# Designing a minibinder for a DUF3291 domain-containing protein

The target was a DUF3291 domain-containing protein from a Bacteroidota bacterium.

Target sequence: MVITVTYIKLRSPWKFFRLSLFGFKVQKQLKSEKGFIKLKNTGFGKDHYTLTAWESEGDLKRFSKSGEHAIAMRSSKELSTEIRIYTYNADSLPGWKDAKHLVFKHGKILNFS

Starting binder: FFFFFYFDFEYTKSSKESPKAFLLAAYLQAEPEIRRMARRRGFSRKAVREALRELRETMRELLRQ

Predicted complex (target, then binder):
């Protein structure tokens, strides 16, 4: 399976409300998304993490470029100062300790003003 | 309970939990927490109003979904 870990550093803790609304809209899309396996979220304050698992890299790429996920990514500059993204192959989902290590060590970094 | 907006959630296609109901409950719990923390932690009245405005606007949009 293909796993993506995303870290989002919010501009303020209450931007979480906006983030969670985008997450809800993405979850609705995921019910019909081919190749989706699982979504996990965790976070506190300004620091939030998302884990998604997919059957193939092609399924992940199609999802990431379309629908509610594309809309959420275009809004990310308003919500956050930093995003980190790491995608890799695995047989099982990582625990959060390992997922956080992977995204900070290997993740591609997007910074916004 | 969302002390400093702690959040932990898991979702699959087979999940029976309603994401909307779960999120609405979290938003409803957040309002009194914002007010209590503002009094105890010294948030400005302006910061509190902005936090509550964003919460209410987000909740209103969620209910339209």
């Amino acid at each position: 399976m293909v796993i993506t870990v995303t870290y989002i550093k919010l501009r303020s803790p209450w931007k979480f409300f906006r983030l969670s609304l985008f997450g809800f809209k993405v979850q609705k899309q995921l019910k019909s998304e081919k190749g989706f396996i699982k979504l996990k979220n965790t976070g506190f304050g300004k620091d939030h993490y998302t884990l998604t698992a997919w059957e193939s890299e092609g399924d992940l790429k199609r999802f990431s470029k379309s629908g509610e996920h594309a809309i959420a990514m275009r809004s990310s500059k308003e919500l956050s100062t930093e995003i980190r993204i790491y995608t890799y192959n695995a047989d099982s989902l990582p625990g959060w300790k390992d997922a956080k290590h992977l995204v900070f060590k290997h993740g591609k970094i997007l910074n916004f003003s | 309970f969302f002390f400093f907006f702690y959040f932990d959630f898991e979702y699959t296609k087979s999940s029976k939990e309603s994401p909307k109901a779960f999120l609405l409950a979290a938003y409803l719990q957040a309002e009194p927490e914002i007010r209590r923390m503002a009094r105890r932690r010294g948030f400005s009245r302006k910061a509190v109003r902005e936090a509550l405005r964003e919460l209410r606007e987000t909740m209103r949009e969620l209910l339209r979904q």

All structures and binding effects described here were inferred by computation, and none was observed in an experiment.

## The strand and the second helix

Step 1 changed binder phenylalanine 4 to methionine, phenylalanine 7 to tyrosine, glutamate 10 to isoleucine and threonine 12 to tyrosine. Phe4 had no stable contact, and Phe7 lay against target Phe16 and Asn41. Glu10 formed a salt bridge with target Lys38, which Thr12 also touched. This mutant looked like a large step backward in predicted binding. It could not be placed reliably, and the lost charge pair was only one possible cause.

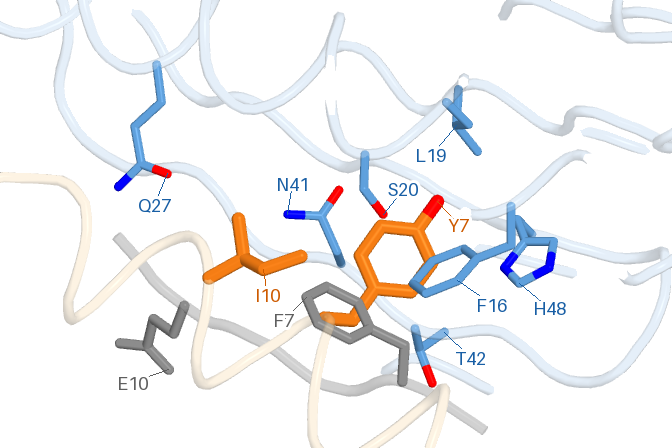
Phenylalanine 7 to tyrosine and glutamate 10 to isoleucine near target Phe16, Gln27 and Asn41, with old side chains gray, new ones orange and target residues blue. In every panel, a dashed line is a polar contact in that particular model; the text counts only contacts that most of the models share.

Step 2 changed alanine 51 to glutamine and glutamate 61 to aspartate in the binder's second helix. Ala51 touched target Trp14, while Glu61 touched target Leu21 and paired with Lys25. The model expected binding to fall sharply. No dependable complex emerged; glutamine may have crowded the tryptophan, or aspartate fallen short of the lysine.

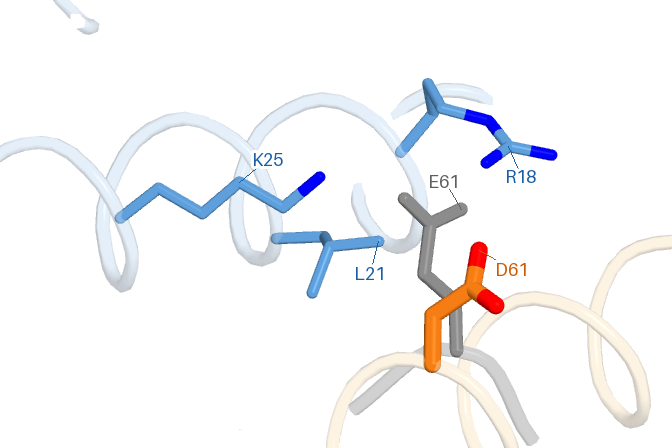
Glutamate 61 to aspartate beside target Arg18, Leu21 and Lys25.

Step 3 changed phenylalanine 9 to isoleucine, glutamate 10 to aspartate, tyrosine 11 to proline and glutamate 57 to serine. Phe9 and Tyr11 both touched target Gln27 and made backbone hydrogen bonds to target Asn41 and Leu39, respectively. Glu10 and Glu57 paired with target Lys38 and Arg18. The predicted verdict was much weaker binding. The binder's position became uncertain, and proline, which lacks a backbone amide hydrogen, was a plausible cause.

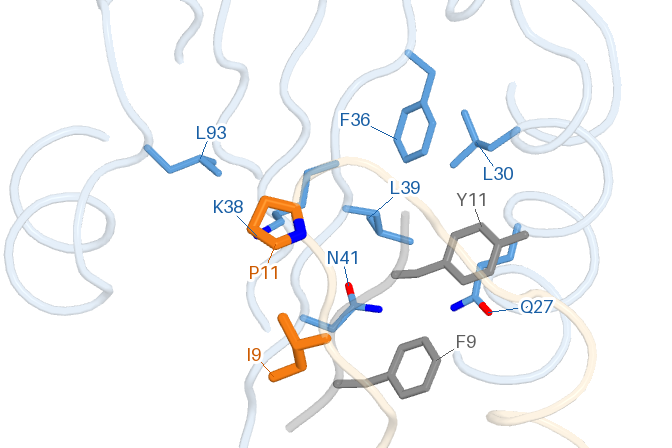
Tyrosine 11 to proline and phenylalanine 9 to isoleucine, laid onto the earlier pose near target Gln27, Leu39 and Asn41.

Step 4 changed glutamate 10 to glutamine and threonine 58 to methionine. Glu10 met target Lys38 and Lys40, and Thr58 rested on target Phe17 and Leu21. Together the swaps were predicted to be highly detrimental. With no trustworthy arrangement to inspect, either the neutralized charge or methionine's bulk could have been responsible.

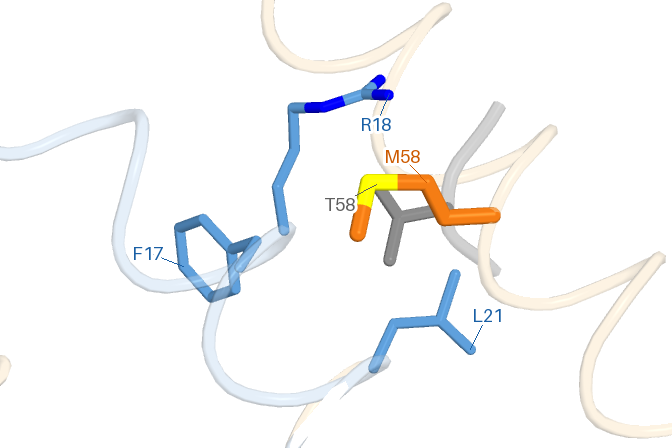
Threonine 58 to methionine beside target Phe17, Arg18 and Leu21.

Step 5 changed glutamate 54 to aspartate and leucine 62 to histidine. Glu54 only grazed target Trp14, Lys15 and Arg18, whereas Leu62 sat against target Leu21 and Phe24. Compared with the baseline, still the starting design, this was much the weaker predicted binder. It found no convincing fit, perhaps because polar histidine suited that greasy patch poorly.

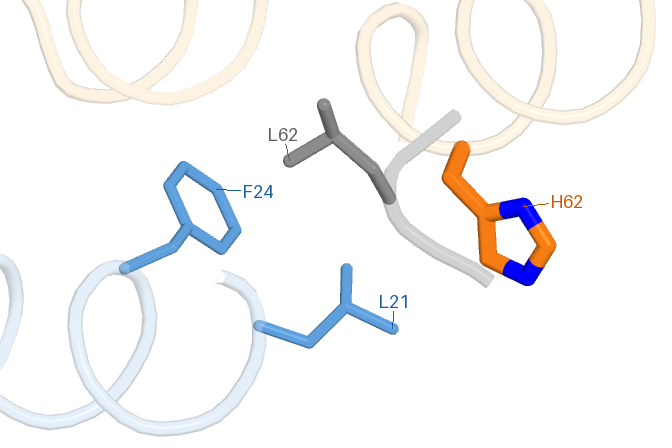
Leucine 62 to histidine beside target Leu21 and Phe24.

Step 6 changed phenylalanine 7 to alanine and tyrosine 11 to leucine. Phe7 covered target Phe16 and Asn41, and Tyr11 spanned target Gln27, Lys31, Phe36 and Leu39. In the prediction, this mutant looked like a major setback. Its placement was unreliable, suggesting that at least one of these rings helped anchor the strand.

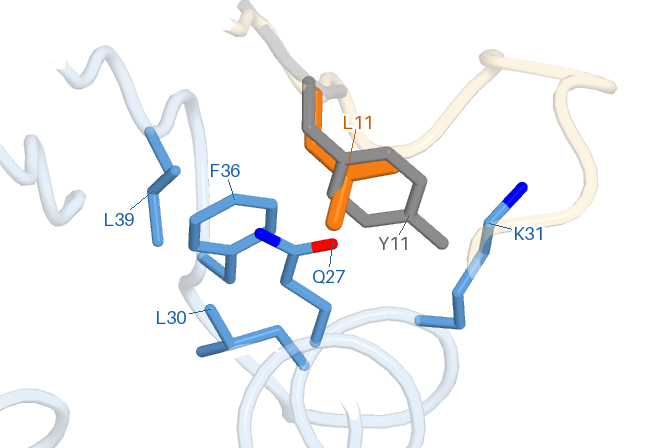
Tyrosine 11 to leucine among target Gln27, Lys31, Phe36 and Leu39.

## The C-terminal end

Step 7 changed only threonine 58 to alanine, at the site touching target Phe17 and Leu21. The model expected binding to rise, and this became the baseline. Ala58 kept the contact with Phe17, while binder Glu54 settled against target Trp14 and binder Gln65 gained a hydrogen bond to target Lys28. Alanine is small and favors helices, so it probably let this helix seat better.

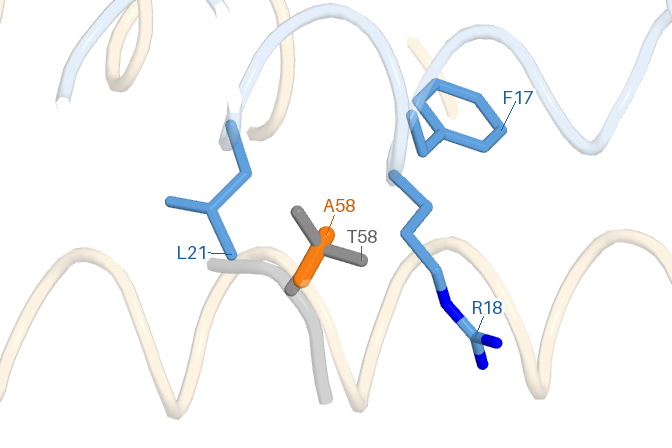
Threonine 58 to alanine beside target Phe17, Arg18 and Leu21.

Step 8 changed glutamine 65 to tyrosine. Gln65 touched target Phe24 besides bonding to Lys28. Predicted binding held about steady, and the swap was not kept. Tyrosine lay against target Phe24 and Lys25 and hydrogen-bonded to Lys25 instead. Losses elsewhere, including the salt bridge from binder Glu57 to target Arg18, may have offset any gain.

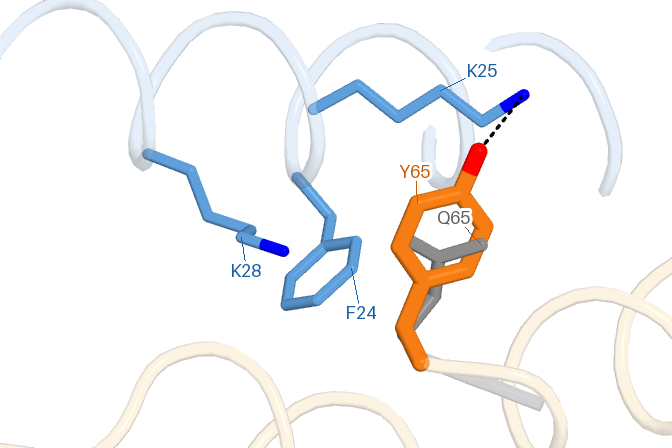
Glutamine 65 to tyrosine near target Phe24, Lys25 and Lys28.

## The first helix and neighboring sites

Step 9 changed lysine 16 to valine and proline 19 to threonine. Lys16 had no lasting contact, and Pro19 touched target Phe24. The pair was predicted to be highly beneficial and entered the baseline. Val16 nestled against target Phe24, Lys28 and Lys31, while Thr19 retained Phe24 and hydrogen-bonded to target Gln27. Binder Tyr11 shifted from target Lys31 and Phe36 toward Gly23. Removing a positive charge near the target's lysines and adding a hydroxyl could both have helped.

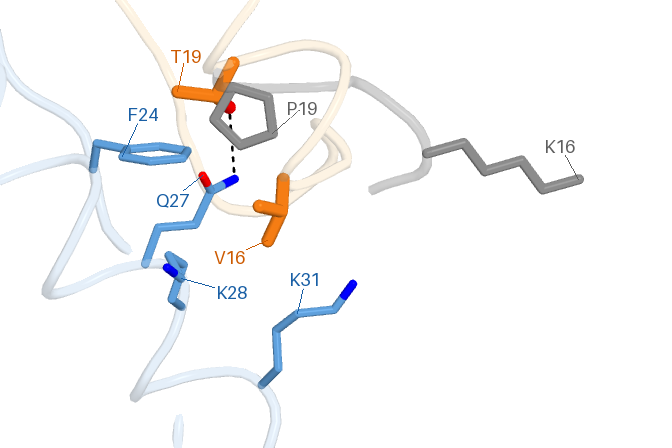
Proline 19 to threonine and lysine 16 to valine near target Phe24, Gln27, Lys28 and Lys31.

Step 10 changed tyrosine 11 to leucine and alanine 30 to glutamate. Tyr11 now touched target Gly23, Gln27, Leu39 and Asn41, and Ala30 faced target Phe17. This variant was a far weaker predicted binder than the baseline. It had no reliable placement. Losing the ring or burying a charge could explain that, although Leu11 was again not tested alone.

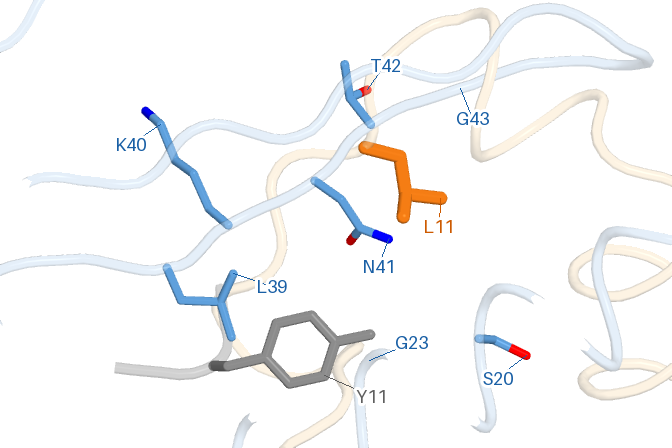
Tyrosine 11 to leucine, laid onto the earlier pose near target Gly23, Leu39 and Asn41.

Step 11 changed leucine 55 to aspartate, where the binder's second helix pressed on target Phe17. The mutant looked like a severe step backward in the model. No credible complex formed, probably because a carboxylate is costly to bury against an aromatic ring.

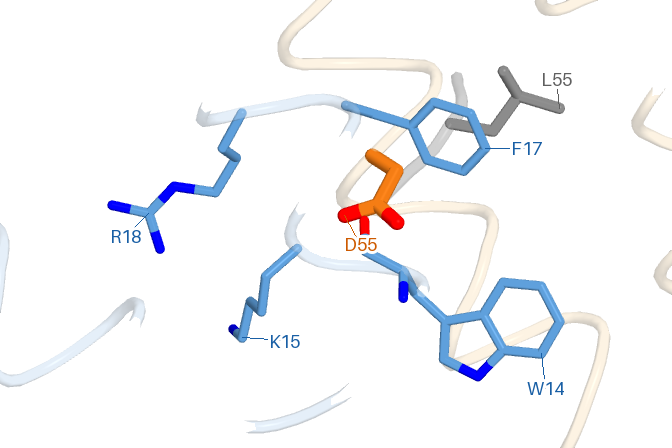
Leucine 55 to aspartate, laid onto the earlier pose near target Trp14, Phe17 and Arg18.

Step 12 changed phenylalanine 5 to tyrosine and valine 16 to leucine. Phe5 touched target Pro13 and Trp14, and Val16 touched target Phe24, Lys28 and Lys31. The model expected binding to hold, and the baseline stayed. Tyr5 moved to target Phe16 and made a backbone bond with Gly45. Leu16 also reached target Gln27, but binder Leu23 lost target Phe24. These conservative swaps apparently traded comparable contacts.

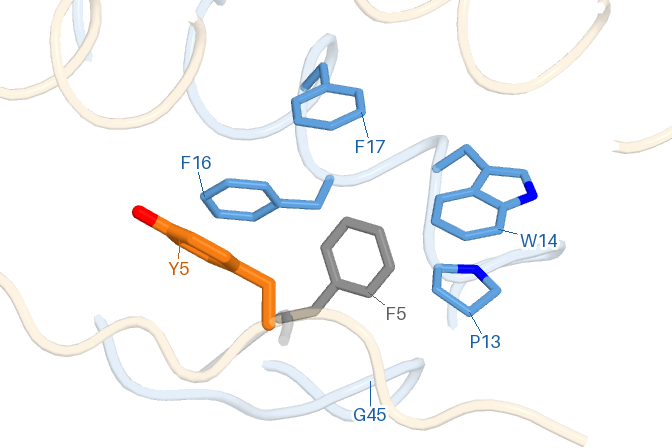
Phenylalanine 5 to tyrosine near target Pro13, Trp14, Phe16 and Gly45.

Step 13 changed glutamate 10 to aspartate and alanine 26 to leucine. Glu10 still paired with target Lys38, while Ala26 had no regular partner. The computed verdict was improved binding, and both swaps were kept. Asp10 preserved the salt bridge, and Leu26 reached target Phe16. The added hydrophobic contact was a plausible source of the gain, though it was not isolated. Aspartate's acceptance here suggested that step 3 had suffered from its other swaps.

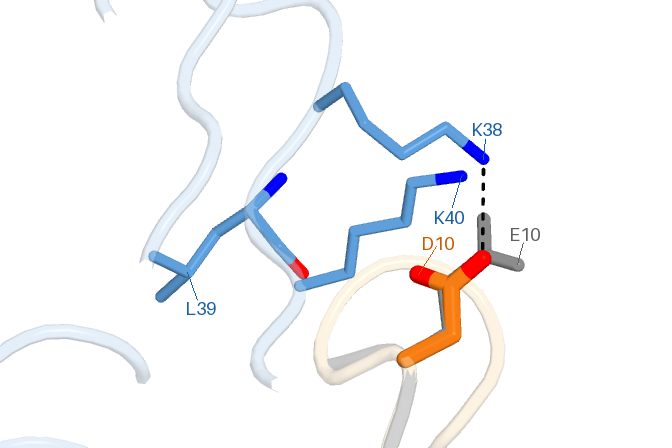
Glutamate 10 to aspartate beside target Lys38, Leu39 and Lys40.

## The N-terminal loop, strand and helices

Step 14 changed aspartate 8 to glutamate and arginine 35 to leucine. Asp8 merely brushed target Asn41, Thr42 and Trp96, and Arg35 made no consistent contact. The pair was predicted to be strongly detrimental. The complex became uncertain, a result these sparse contacts did not explain.

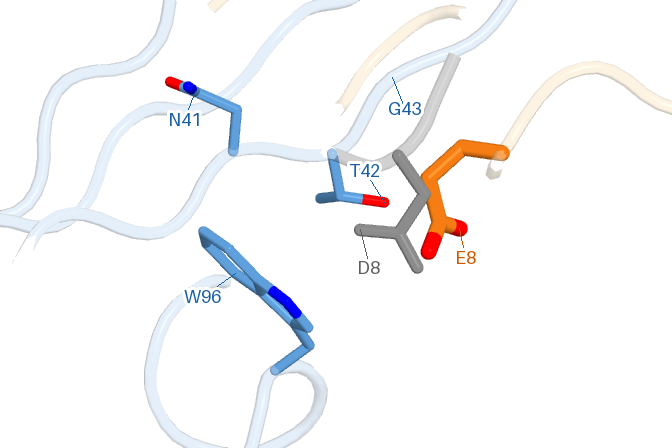
Aspartate 8 to glutamate near target Asn41, Thr42 and Trp96.

Step 15 changed phenylalanine 1 to glutamine, phenylalanine 5 to leucine, alanine 47 to glutamate and leucine 55 to valine. Phe1 had no stable partner, and in this baseline Phe5 only skimmed target Gly43 and Phe44. Ala47 grazed target Trp14, and Leu55 touched target Phe17. The variant was the stronger predicted binder and became the baseline. Gln1 stayed free, while Leu5 met target Pro13 and Phe44 and made a backbone bond with Gly45. Glu47 hydrogen-bonded to Trp14, and Val55 kept Phe17 covered. Longer strand pairing and the tryptophan bond may have shared the credit.

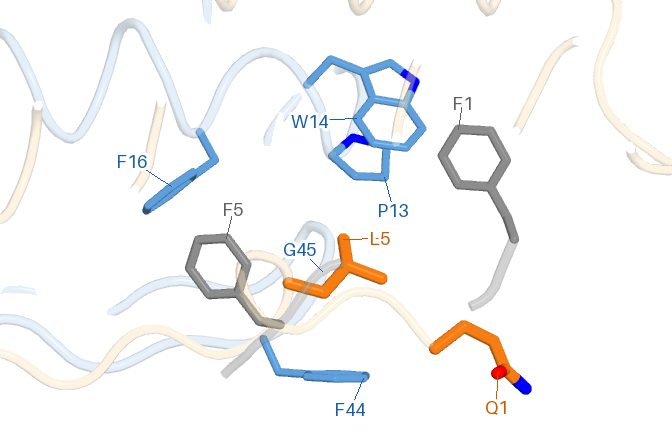
Phenylalanine 5 to leucine and phenylalanine 1 to glutamine, with target Pro13, Phe44 and Gly45.

Step 16 changed phenylalanine 9 to tyrosine and tyrosine 27 to serine. Phe9 made a backbone bond with target Asn41. Tyr27 lay on target Phe17 and hydrogen-bonded to target Ser20 and the backbone of Phe17 and Leu21. This mutant looked like a step backward in predicted binding. Tyr9 kept the backbone bond, but Ser27 scarcely reached Phe17, which binder Phe4 and Ile34 also lost as Phe3 moved in. Serine was probably too short to replace tyrosine's ring and hydroxyl.

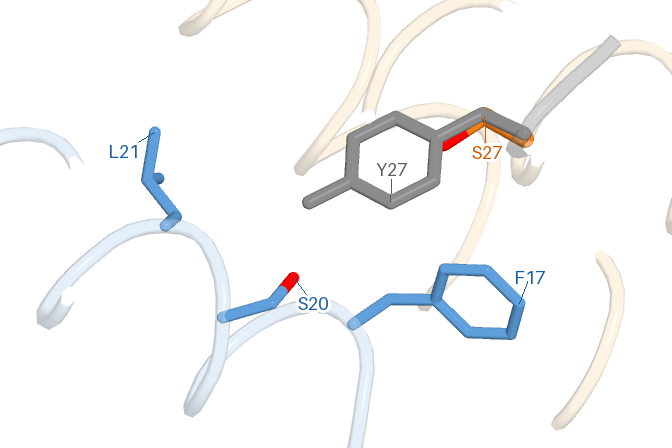
Tyrosine 27 to serine beside target Phe17, Ser20 and Leu21.

Step 17 changed leucine 5 to glutamine, aspartate 8 to serine, valine 16 to alanine and isoleucine 34 to tryptophan. Leu5 touched target Pro13 and Phe44, and Asp8 brushed the target's strand. Val16 met target Phe24, Gln27, Lys28 and Lys31, and Ile34 touched target Phe17. The model expected binding to fall steeply. No dependable fit remained; lost hydrophobic contact or crowding by tryptophan could each have contributed.

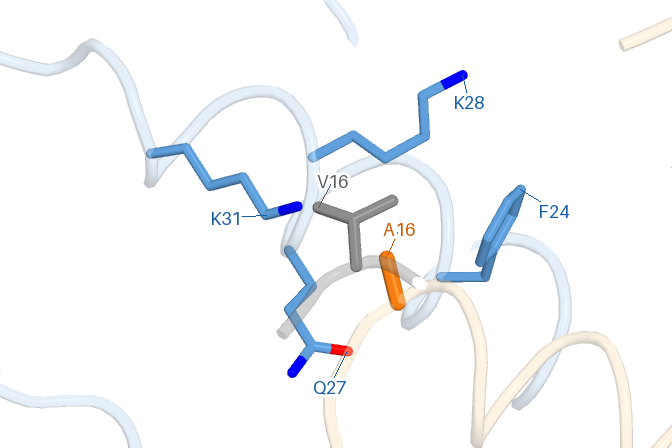
Valine 16 to alanine near target Phe24, Gln27, Lys28 and Lys31.

## What the target wants

The best design came from step 15 and also carried the swaps of steps 7, 9 and 13. It was predicted to bind far better than the start, with a confidently modelled interface.

Final binder: QFFFLYFDFDYTKSSVESTKAFLLALYLQAEPEIRRMARRRGFSRKEVREALREVREAMRELLRQ

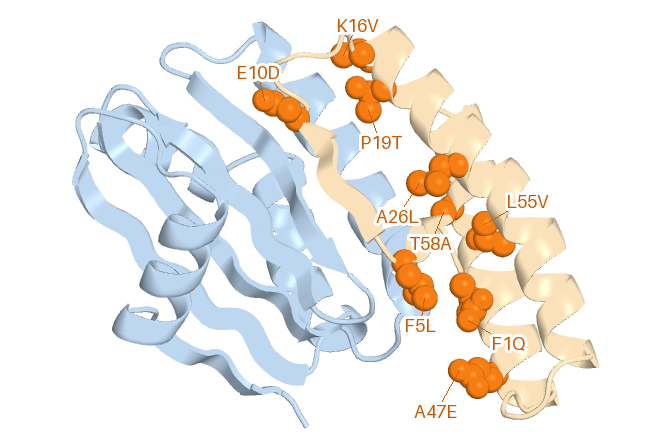
The final complex, with the target pale blue, the binder pale orange and side chains that differ from the start as orange spheres.

The predictions favored a binder strand paired with the backbone of target Leu39, Asn41, Gly43 and Gly45, with aromatic rings at binder positions 7 and 11 and an acid at 10 facing target Lys38. Around target Phe17, they favored binder Tyr27, alanine at 30 and 58, and medium-sized hydrophobic residues at 34 and 55. Binder Leu26 covered target Phe16.

Near target Phe24, the preferred binder residues were valine or leucine at 16, threonine at 19 to bond with target Gln27, and leucine at 62. At the rim, binder Glu47, Glu54 and Glu61 complemented target Trp14, Lys15, Arg18 and Lys25.

The clearest thing to avoid was a charge at binder position 55, against target Phe17. Combined swaps also argued, less conclusively, against crowding that ring, shortening binder Tyr27, removing the rings at 7 and 11, or neutralizing position 10.